# A nanobody against a molybdenum cofactor biosynthesis protein

A lysine projects from a helix of the target, offering a charged tip for hydrogen bonds and a long hydrocarbon stem for packing. It belongs to a molybdenum cofactor biosynthesis protein from an unclassified Chloroflexota bacterium, of which this sequence may be one domain.

Target: MINLTASILTISDRSYAGTRPDSAGPKIIELLKTKNIAIINYAIVPDEIDLITKKLSEWINEGSSRIIFTTGGTGFAPRDNTPEATKLVIEKETPGISEYIRKKSAEITPHAILSRGISGISKTTLIINLPGSPKAACESIEFIINVLPHAVELIMEDSNSEKNH

Starting nanobody: QVQLQESGGGLVQAGGSLRLSCAASRSNSRIIFWNWYRQPPGMQRELVATILDEDSISYADSVKGRFTISRDRARNTVYLQMNSLKPEDTGVYYCNAMIFNLRTGEAKHYWGQGTQVTVSS

Both chains are numbered sequentially, without an antibody numbering scheme. All structures here are computed, and their implications for binding are estimates that no experiment has checked.

The lysine is target Lys33. The binder's CDR1 and CDR2 loops meet its helix, which also carries Ile29 and Glu30, while CDR3 runs along the target's loop and strand from Ile39 to Ile44. Each mutant is built on the current lead, the best design so far, and compared with it.

## The helix face and the neighboring strand

The first mutant changes binder phenylalanine 33 to arginine, threonine 50 to alanine and histidine 109 to isoleucine, and predicted affinity falls sharply. Originally, Phe33 lies against target Ile29 and Ile39, Thr50 hydrogen-bonds to target Lys33, and His109 bonds to the Ile39 backbone. The mutant has no reliable pose, but burying a charge and removing hydrogen-bonding groups could each be costly.

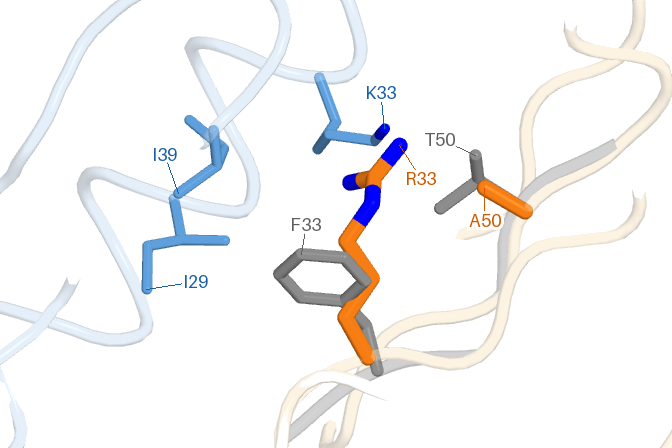
Phenylalanine 33 to arginine and threonine 50 to alanine, overlaid on the earlier pose near target Ile29, Lys33 and Ile39, with old side chains gray, new ones orange and target residues blue. Each close-up shows one of several predicted models, with close polar atoms joined by dashes; a bond that most other predictions lack is treated as absent in the text.

Changing leucine 52 to asparagine, serine 56 to asparagine and alanine 107 to leucine is strongly disfavored by the calculation. In the lead, Leu52 rests on target Glu30 and Lys33, Ser56 bonds to Glu30, and Ala107 pairs backbones with target Tyr42. Lost hydrophobic contact or crowding at the strand might be responsible, though the mutant's placement is uncertain.

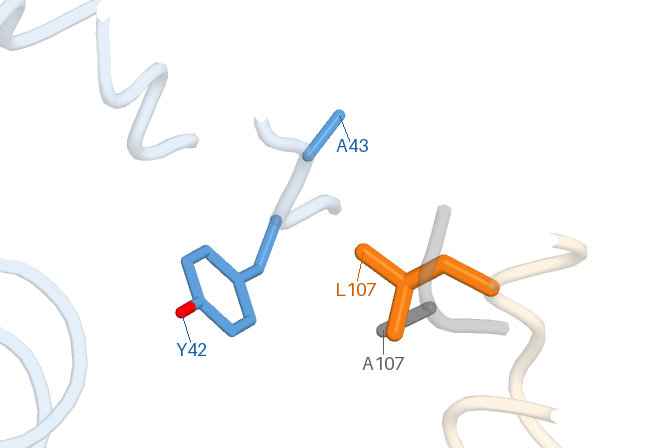
Alanine 107 to leucine, overlaid on the earlier pose beside target Tyr42 and Ala43.

Histidine 109 to tyrosine, by itself, is predicted to weaken binding. The histidine bonds to the backbone of target Ile39 and touches Ile40. Tyrosine can also donate a hydrogen bond, at a longer reach, but no dependable pose emerges to explain the loss.

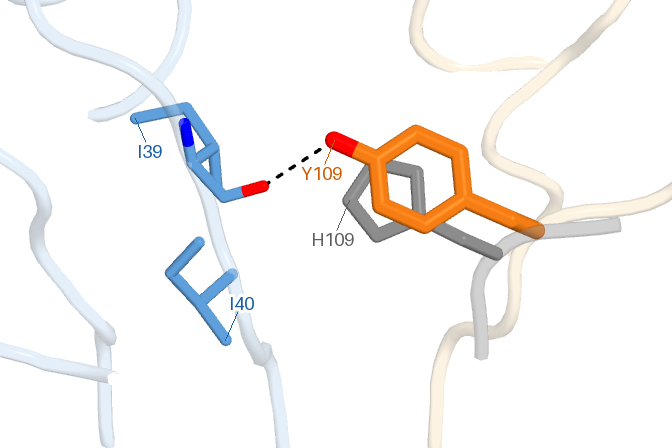
Histidine 109 to tyrosine, near target Ile39 and Ile40.

Asparagine 35 to histidine is expected to hurt badly. The asparagine hydrogen-bonds to target Lys33, and a ring may not reproduce that geometry in this setting. With the complex unresolved, this remains a guess.

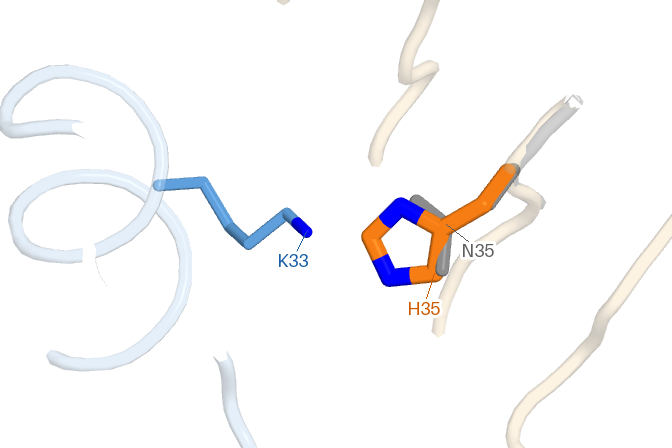
Asparagine 35 to histidine, overlaid on the earlier pose beside target Lys33.

With leucine 52 to tyrosine, predicted affinity drops steeply. Leucine covers the hydrocarbon portions of target Glu30 and Lys33. Tyrosine's hydroxyl might be hard to accommodate there, although the model cannot place this mutant convincingly. The starting design remains the lead.

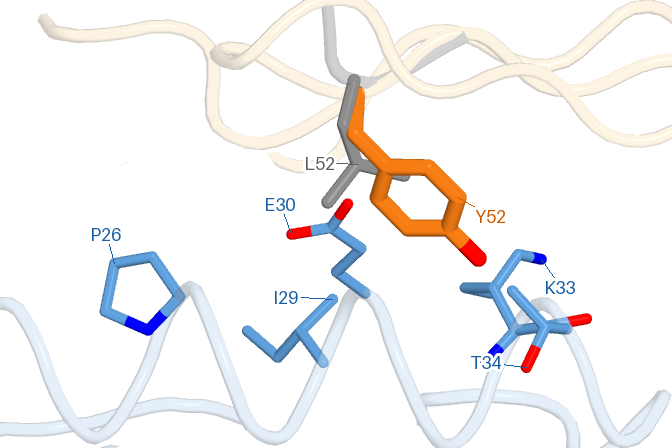
Leucine 52 to tyrosine, overlaid on the earlier pose near target Glu30, Lys33 and Thr34.

## CDR3 and the flanking contacts

Methionine 98 to phenylalanine is predicted to strengthen binding greatly. Methionine touches target Ile39 and Asn41, and the ring keeps these contacts while reaching Ile40 and Tyr42. A broad, rigid side chain probably covers this surface better than a thin, flexible one. This mutant becomes the current lead.

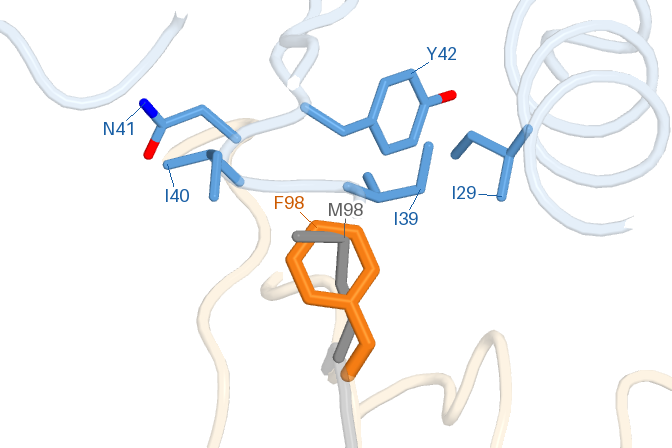
Methionine 98 to phenylalanine, against target Ile39, Ile40, Asn41 and Tyr42.

Combining binder phenylalanine 33 to lysine, leucine 52 to asparagine and glutamate 106 to methionine is heavily disfavored by the calculation. The first two mutations put polar groups where nonpolar side chains meet the helix, and the third removes a salt bridge to target Lys55. No trustworthy pose results, and the blame cannot be divided.

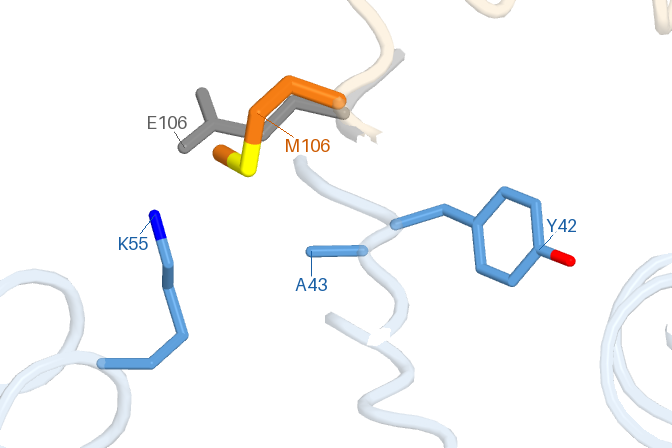
Glutamate 106 to methionine, overlaid on the earlier pose near target Tyr42, Ala43 and Lys55.

Glycine 105 to methionine is expected to help. Glycine offers just a backbone hydrogen bond to target Ile44. Methionine preserves it and lays a side chain against target Tyr16 and Ile44, apparently using hydrophobic surface that glycine leaves uncovered. The mutation is carried forward.

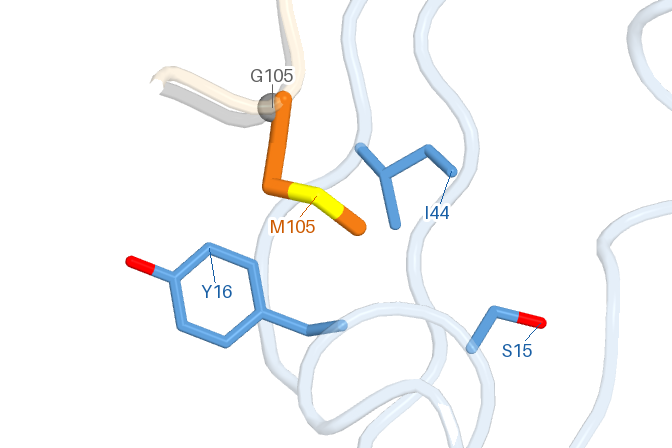
Glycine 105 to methionine, near target Ser15, Tyr16 and Ile44.

## Around the helix glutamate and the hydrophobic patch

Serine 56 to glycine leaves predicted affinity essentially unchanged. The hydrogen bond to target Glu30 disappears, while binder Thr50 regains one to target Lys33. Either the serine contributes little or the changes offset each other. The lead keeps Ser56.

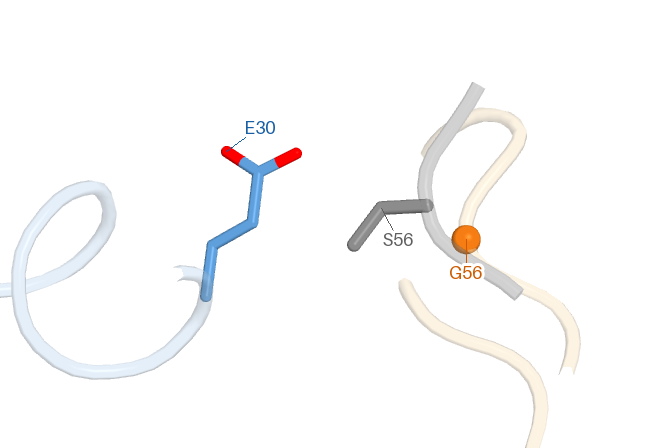
Serine 56 to glycine, beside target Glu30.

Together, binder isoleucine 32 to valine, phenylalanine 33 to valine and phenylalanine 98 to isoleucine are predicted to weaken binding severely. The lead's residues cover a patch that includes target Ile29, Ile39 and Tyr42. All the replacements are hydrophobic but smaller, which suggests that volume matters, though the mutant's pose is too uncertain to show a gap.

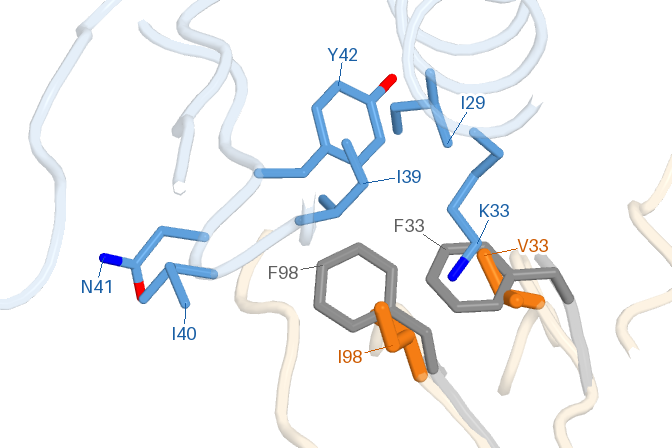
Phenylalanine 98 to isoleucine and phenylalanine 33 to valine, overlaid on the earlier pose near target Ile29, Ile39 and Tyr42.

Predicted affinity rises with glutamate 54 to serine. The glutamate has no lasting target contact, whereas serine bonds to target Glu30 through both side chain and backbone. The backbone of binder Asp53 joins in, although Thr50 loses its packing against target Lys33. Removing a negative charge may let the loop settle beside the acidic Glu30. This is the new lead.

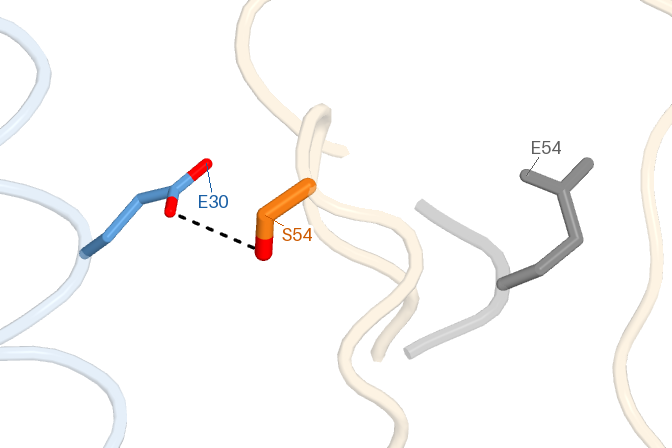
Glutamate 54 to serine beside target Glu30, with the old binder overlaid on the new pose.

Asparagine 35 to methionine, aspartate 53 to glutamate and serine 54 to asparagine make little combined difference to predicted binding. Met35 only grazes target Lys33, and the backbone bonds from positions 53 and 54 are lost, but Asn54 still bonds to target Glu30 and rests against it. Asn35's hydrogen bond thus seems dispensable in this combination. None of these mutations is kept.

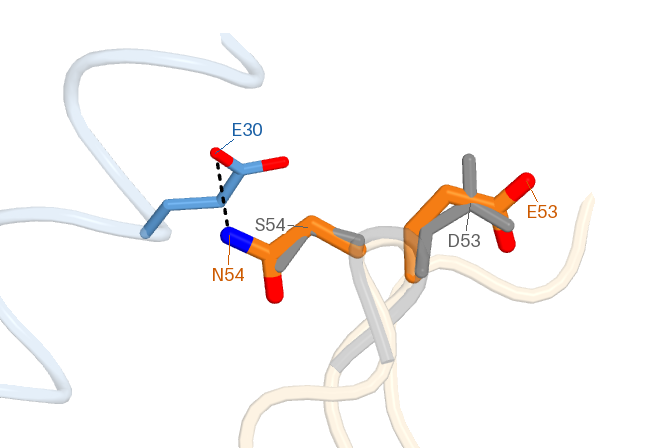
Serine 54 to asparagine and aspartate 53 to glutamate, near target Glu30.

## Along CDR3

The calculation is indifferent to isoleucine 99 to threonine. Neither residue makes sustained contact with the target, which probably explains the tolerance. Binder Asp53 loses its backbone bond to target Glu30 without evident cost, and the lead is unchanged.

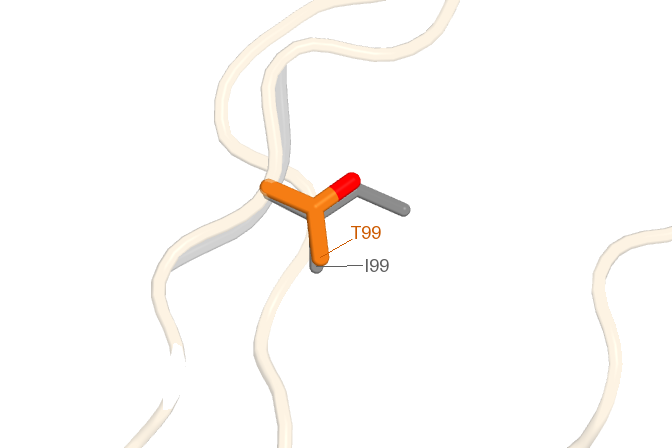
Isoleucine 99 to threonine, with no target residue close enough to draw.

Phenylalanine 100 to leucine is likewise predicted to be about neutral. Leucine keeps the contact with target Tyr42 but no longer reaches Ile44. Elsewhere, binder Arg30 gains a bond to the backbone of target Asp22, and binder Glu106 loses contact with Ala43. A ring appears optional here, but the lead retains it.

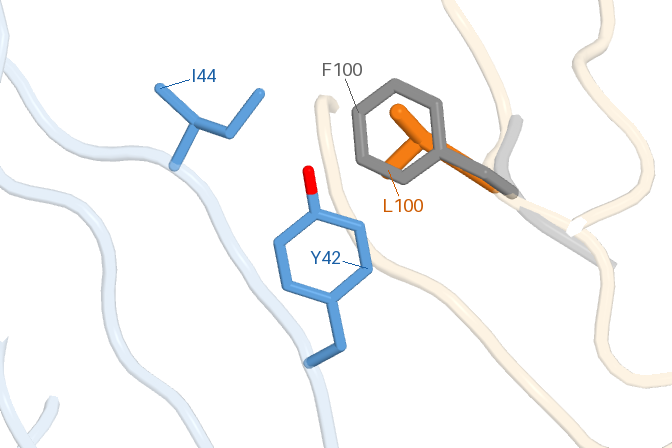
Phenylalanine 100 to leucine, near target Tyr42 and Ile44.

Methionine 105 to leucine is expected neither to help nor to hurt. Leucine gives up packing against target Ile44 while keeping the backbone bond and the contact with Tyr16. Covering that tyrosine may be the main benefit of a side chain here. Methionine stays.

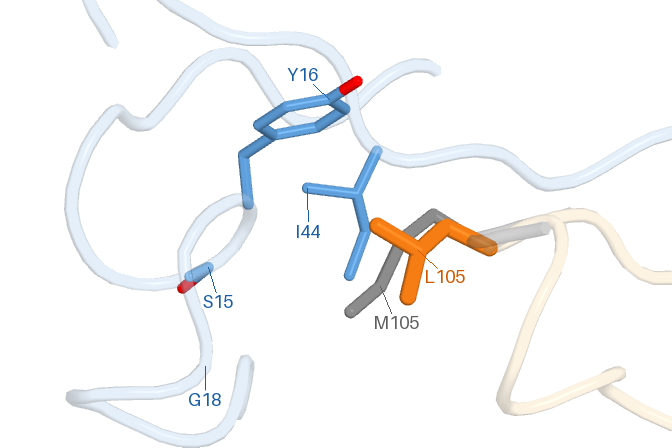
Methionine 105 to leucine, near target Tyr16 and Ile44.

## Across helix and strand

Leucine 52 to phenylalanine, phenylalanine 100 to leucine and histidine 109 to tyrosine are together favored by the calculation. Phe52 extends the packing on target Glu30 and Lys33 to Thr34, Leu100 stays on Tyr42, and Tyr109 keeps the backbone bond to Ile39 while also leaning on that residue. Binder Arg30, Ile32 and Ser56 gain contacts with target Asp22, Pro26 and Glu30, respectively. Binder Phe33 leaves Ile39, and CDR2's backbone bonds to Glu30 lapse.

All three mutations enter the lead. Phe52 is a tempting explanation, since Leu100 alone is about neutral and Tyr109 alone is disfavored in the starting design. However, Phe52 is never tested separately, and the surroundings have changed.

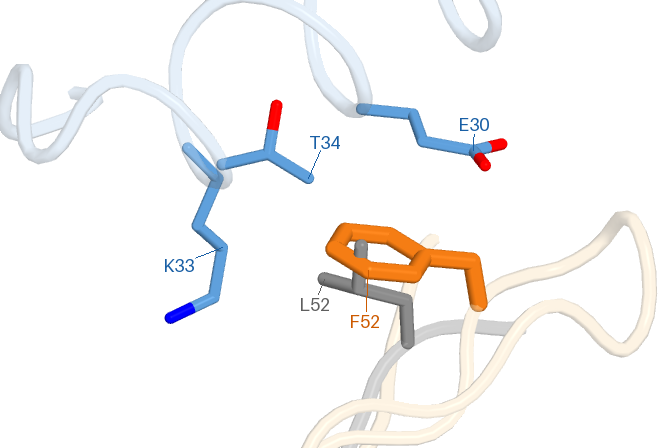
Leucine 52 to phenylalanine, against target Glu30, Lys33 and Thr34.

Predicted affinity falls a long way with isoleucine 32 to leucine, leucine 100 to threonine and alanine 107 to phenylalanine. Leu32 and Phe107 keep their predecessors' contacts, but Thr100 no longer holds target Tyr42, and binder Phe52 slips off Thr34. Reduced hydrophobic coverage may contribute, though the contacts hardly explain so large a drop.

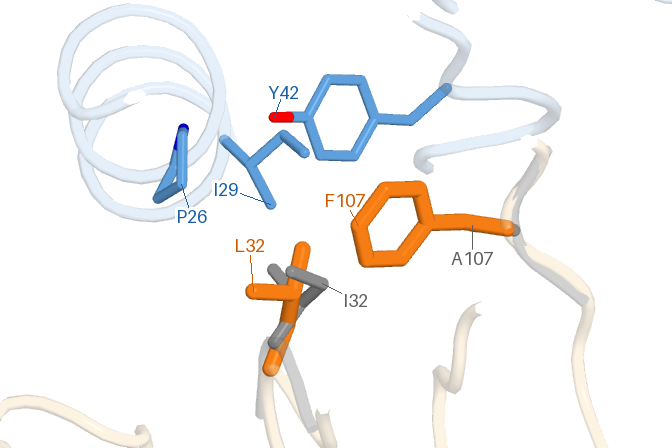
Isoleucine 32 to leucine and alanine 107 to phenylalanine, near target Pro26, Ile29 and Tyr42.

Asparagine 35 to tyrosine, serine 54 to lysine and serine 56 to glycine are predicted to weaken binding. Tyr35 bonds to target Lys33 and packs against it, but binder Phe33 loses that lysine and Phe52 loses target Thr34. Lys54 and Gly56 scarcely reach target Glu30, so the new positive charge yields no salt bridge. Losing both serine bonds, or displacing neighbors, could account for the decline.

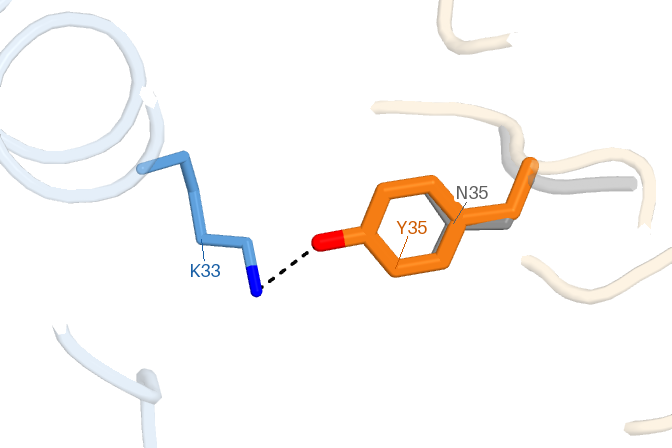
Asparagine 35 to tyrosine, beside target Lys33.

## The whole interface

The best design overall carries Phe52, Ser54, Phe98, Leu100, Met105 and Tyr109. Its modeled interface is confident, and its predicted binding is far stronger than that of the starting nanobody.

Final nanobody: QVQLQESGGGLVQAGGSLRLSCAASRSNSRIIFWNWYRQPPGMQRELVATIFDSDSISYADSVKGRFTISRDRARNTVYLQMNSLKPEDTGVYYCNAFILNLRTMEAKYYWGQGTQVTVSS

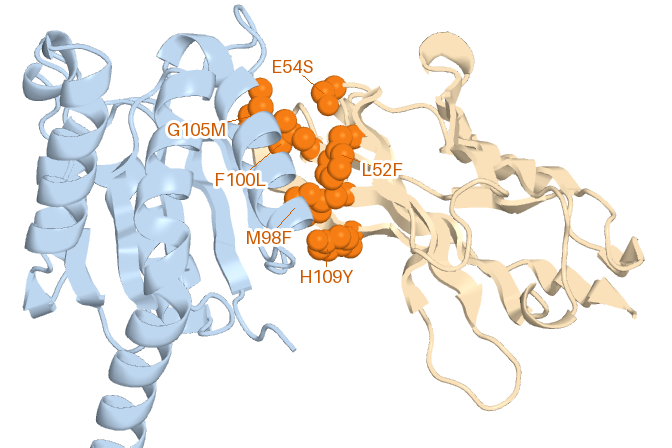
The final complex, with the target pale blue, the binder pale orange and the side chains that differ from the start as orange spheres.

Along the target's strand, the predictions favor hydrophobic coverage around a paired backbone. The clearest preference is phenylalanine at binder position 98, against target Ile39, Asn41 and Tyr42. Methionine or leucine suits position 105 beside target Tyr16, and leucine or phenylalanine suits position 100 against Tyr42. The best design keeps backbone bonds from positions 105 and 107, the salt bridge from Glu106 to target Lys55, and a hydrogen-bond donor at 109.

On the helix, the predictions favor nonpolar packing from binder Ile32, Phe33 and a leucine or phenylalanine at 52. Target Glu30 is best met by a neutral hydrogen-bond donor, such as serine, at binder position 54, while Ser56 appears optional.

The calculations argue against glutamate at 54 and, in the starting design, against histidine at 35 or tyrosine at 52. Shrinking the hydrophobic cluster, putting a charge at binder position 33 and enlarging Ala107 also look risky, though these warnings rest only on combined mutations.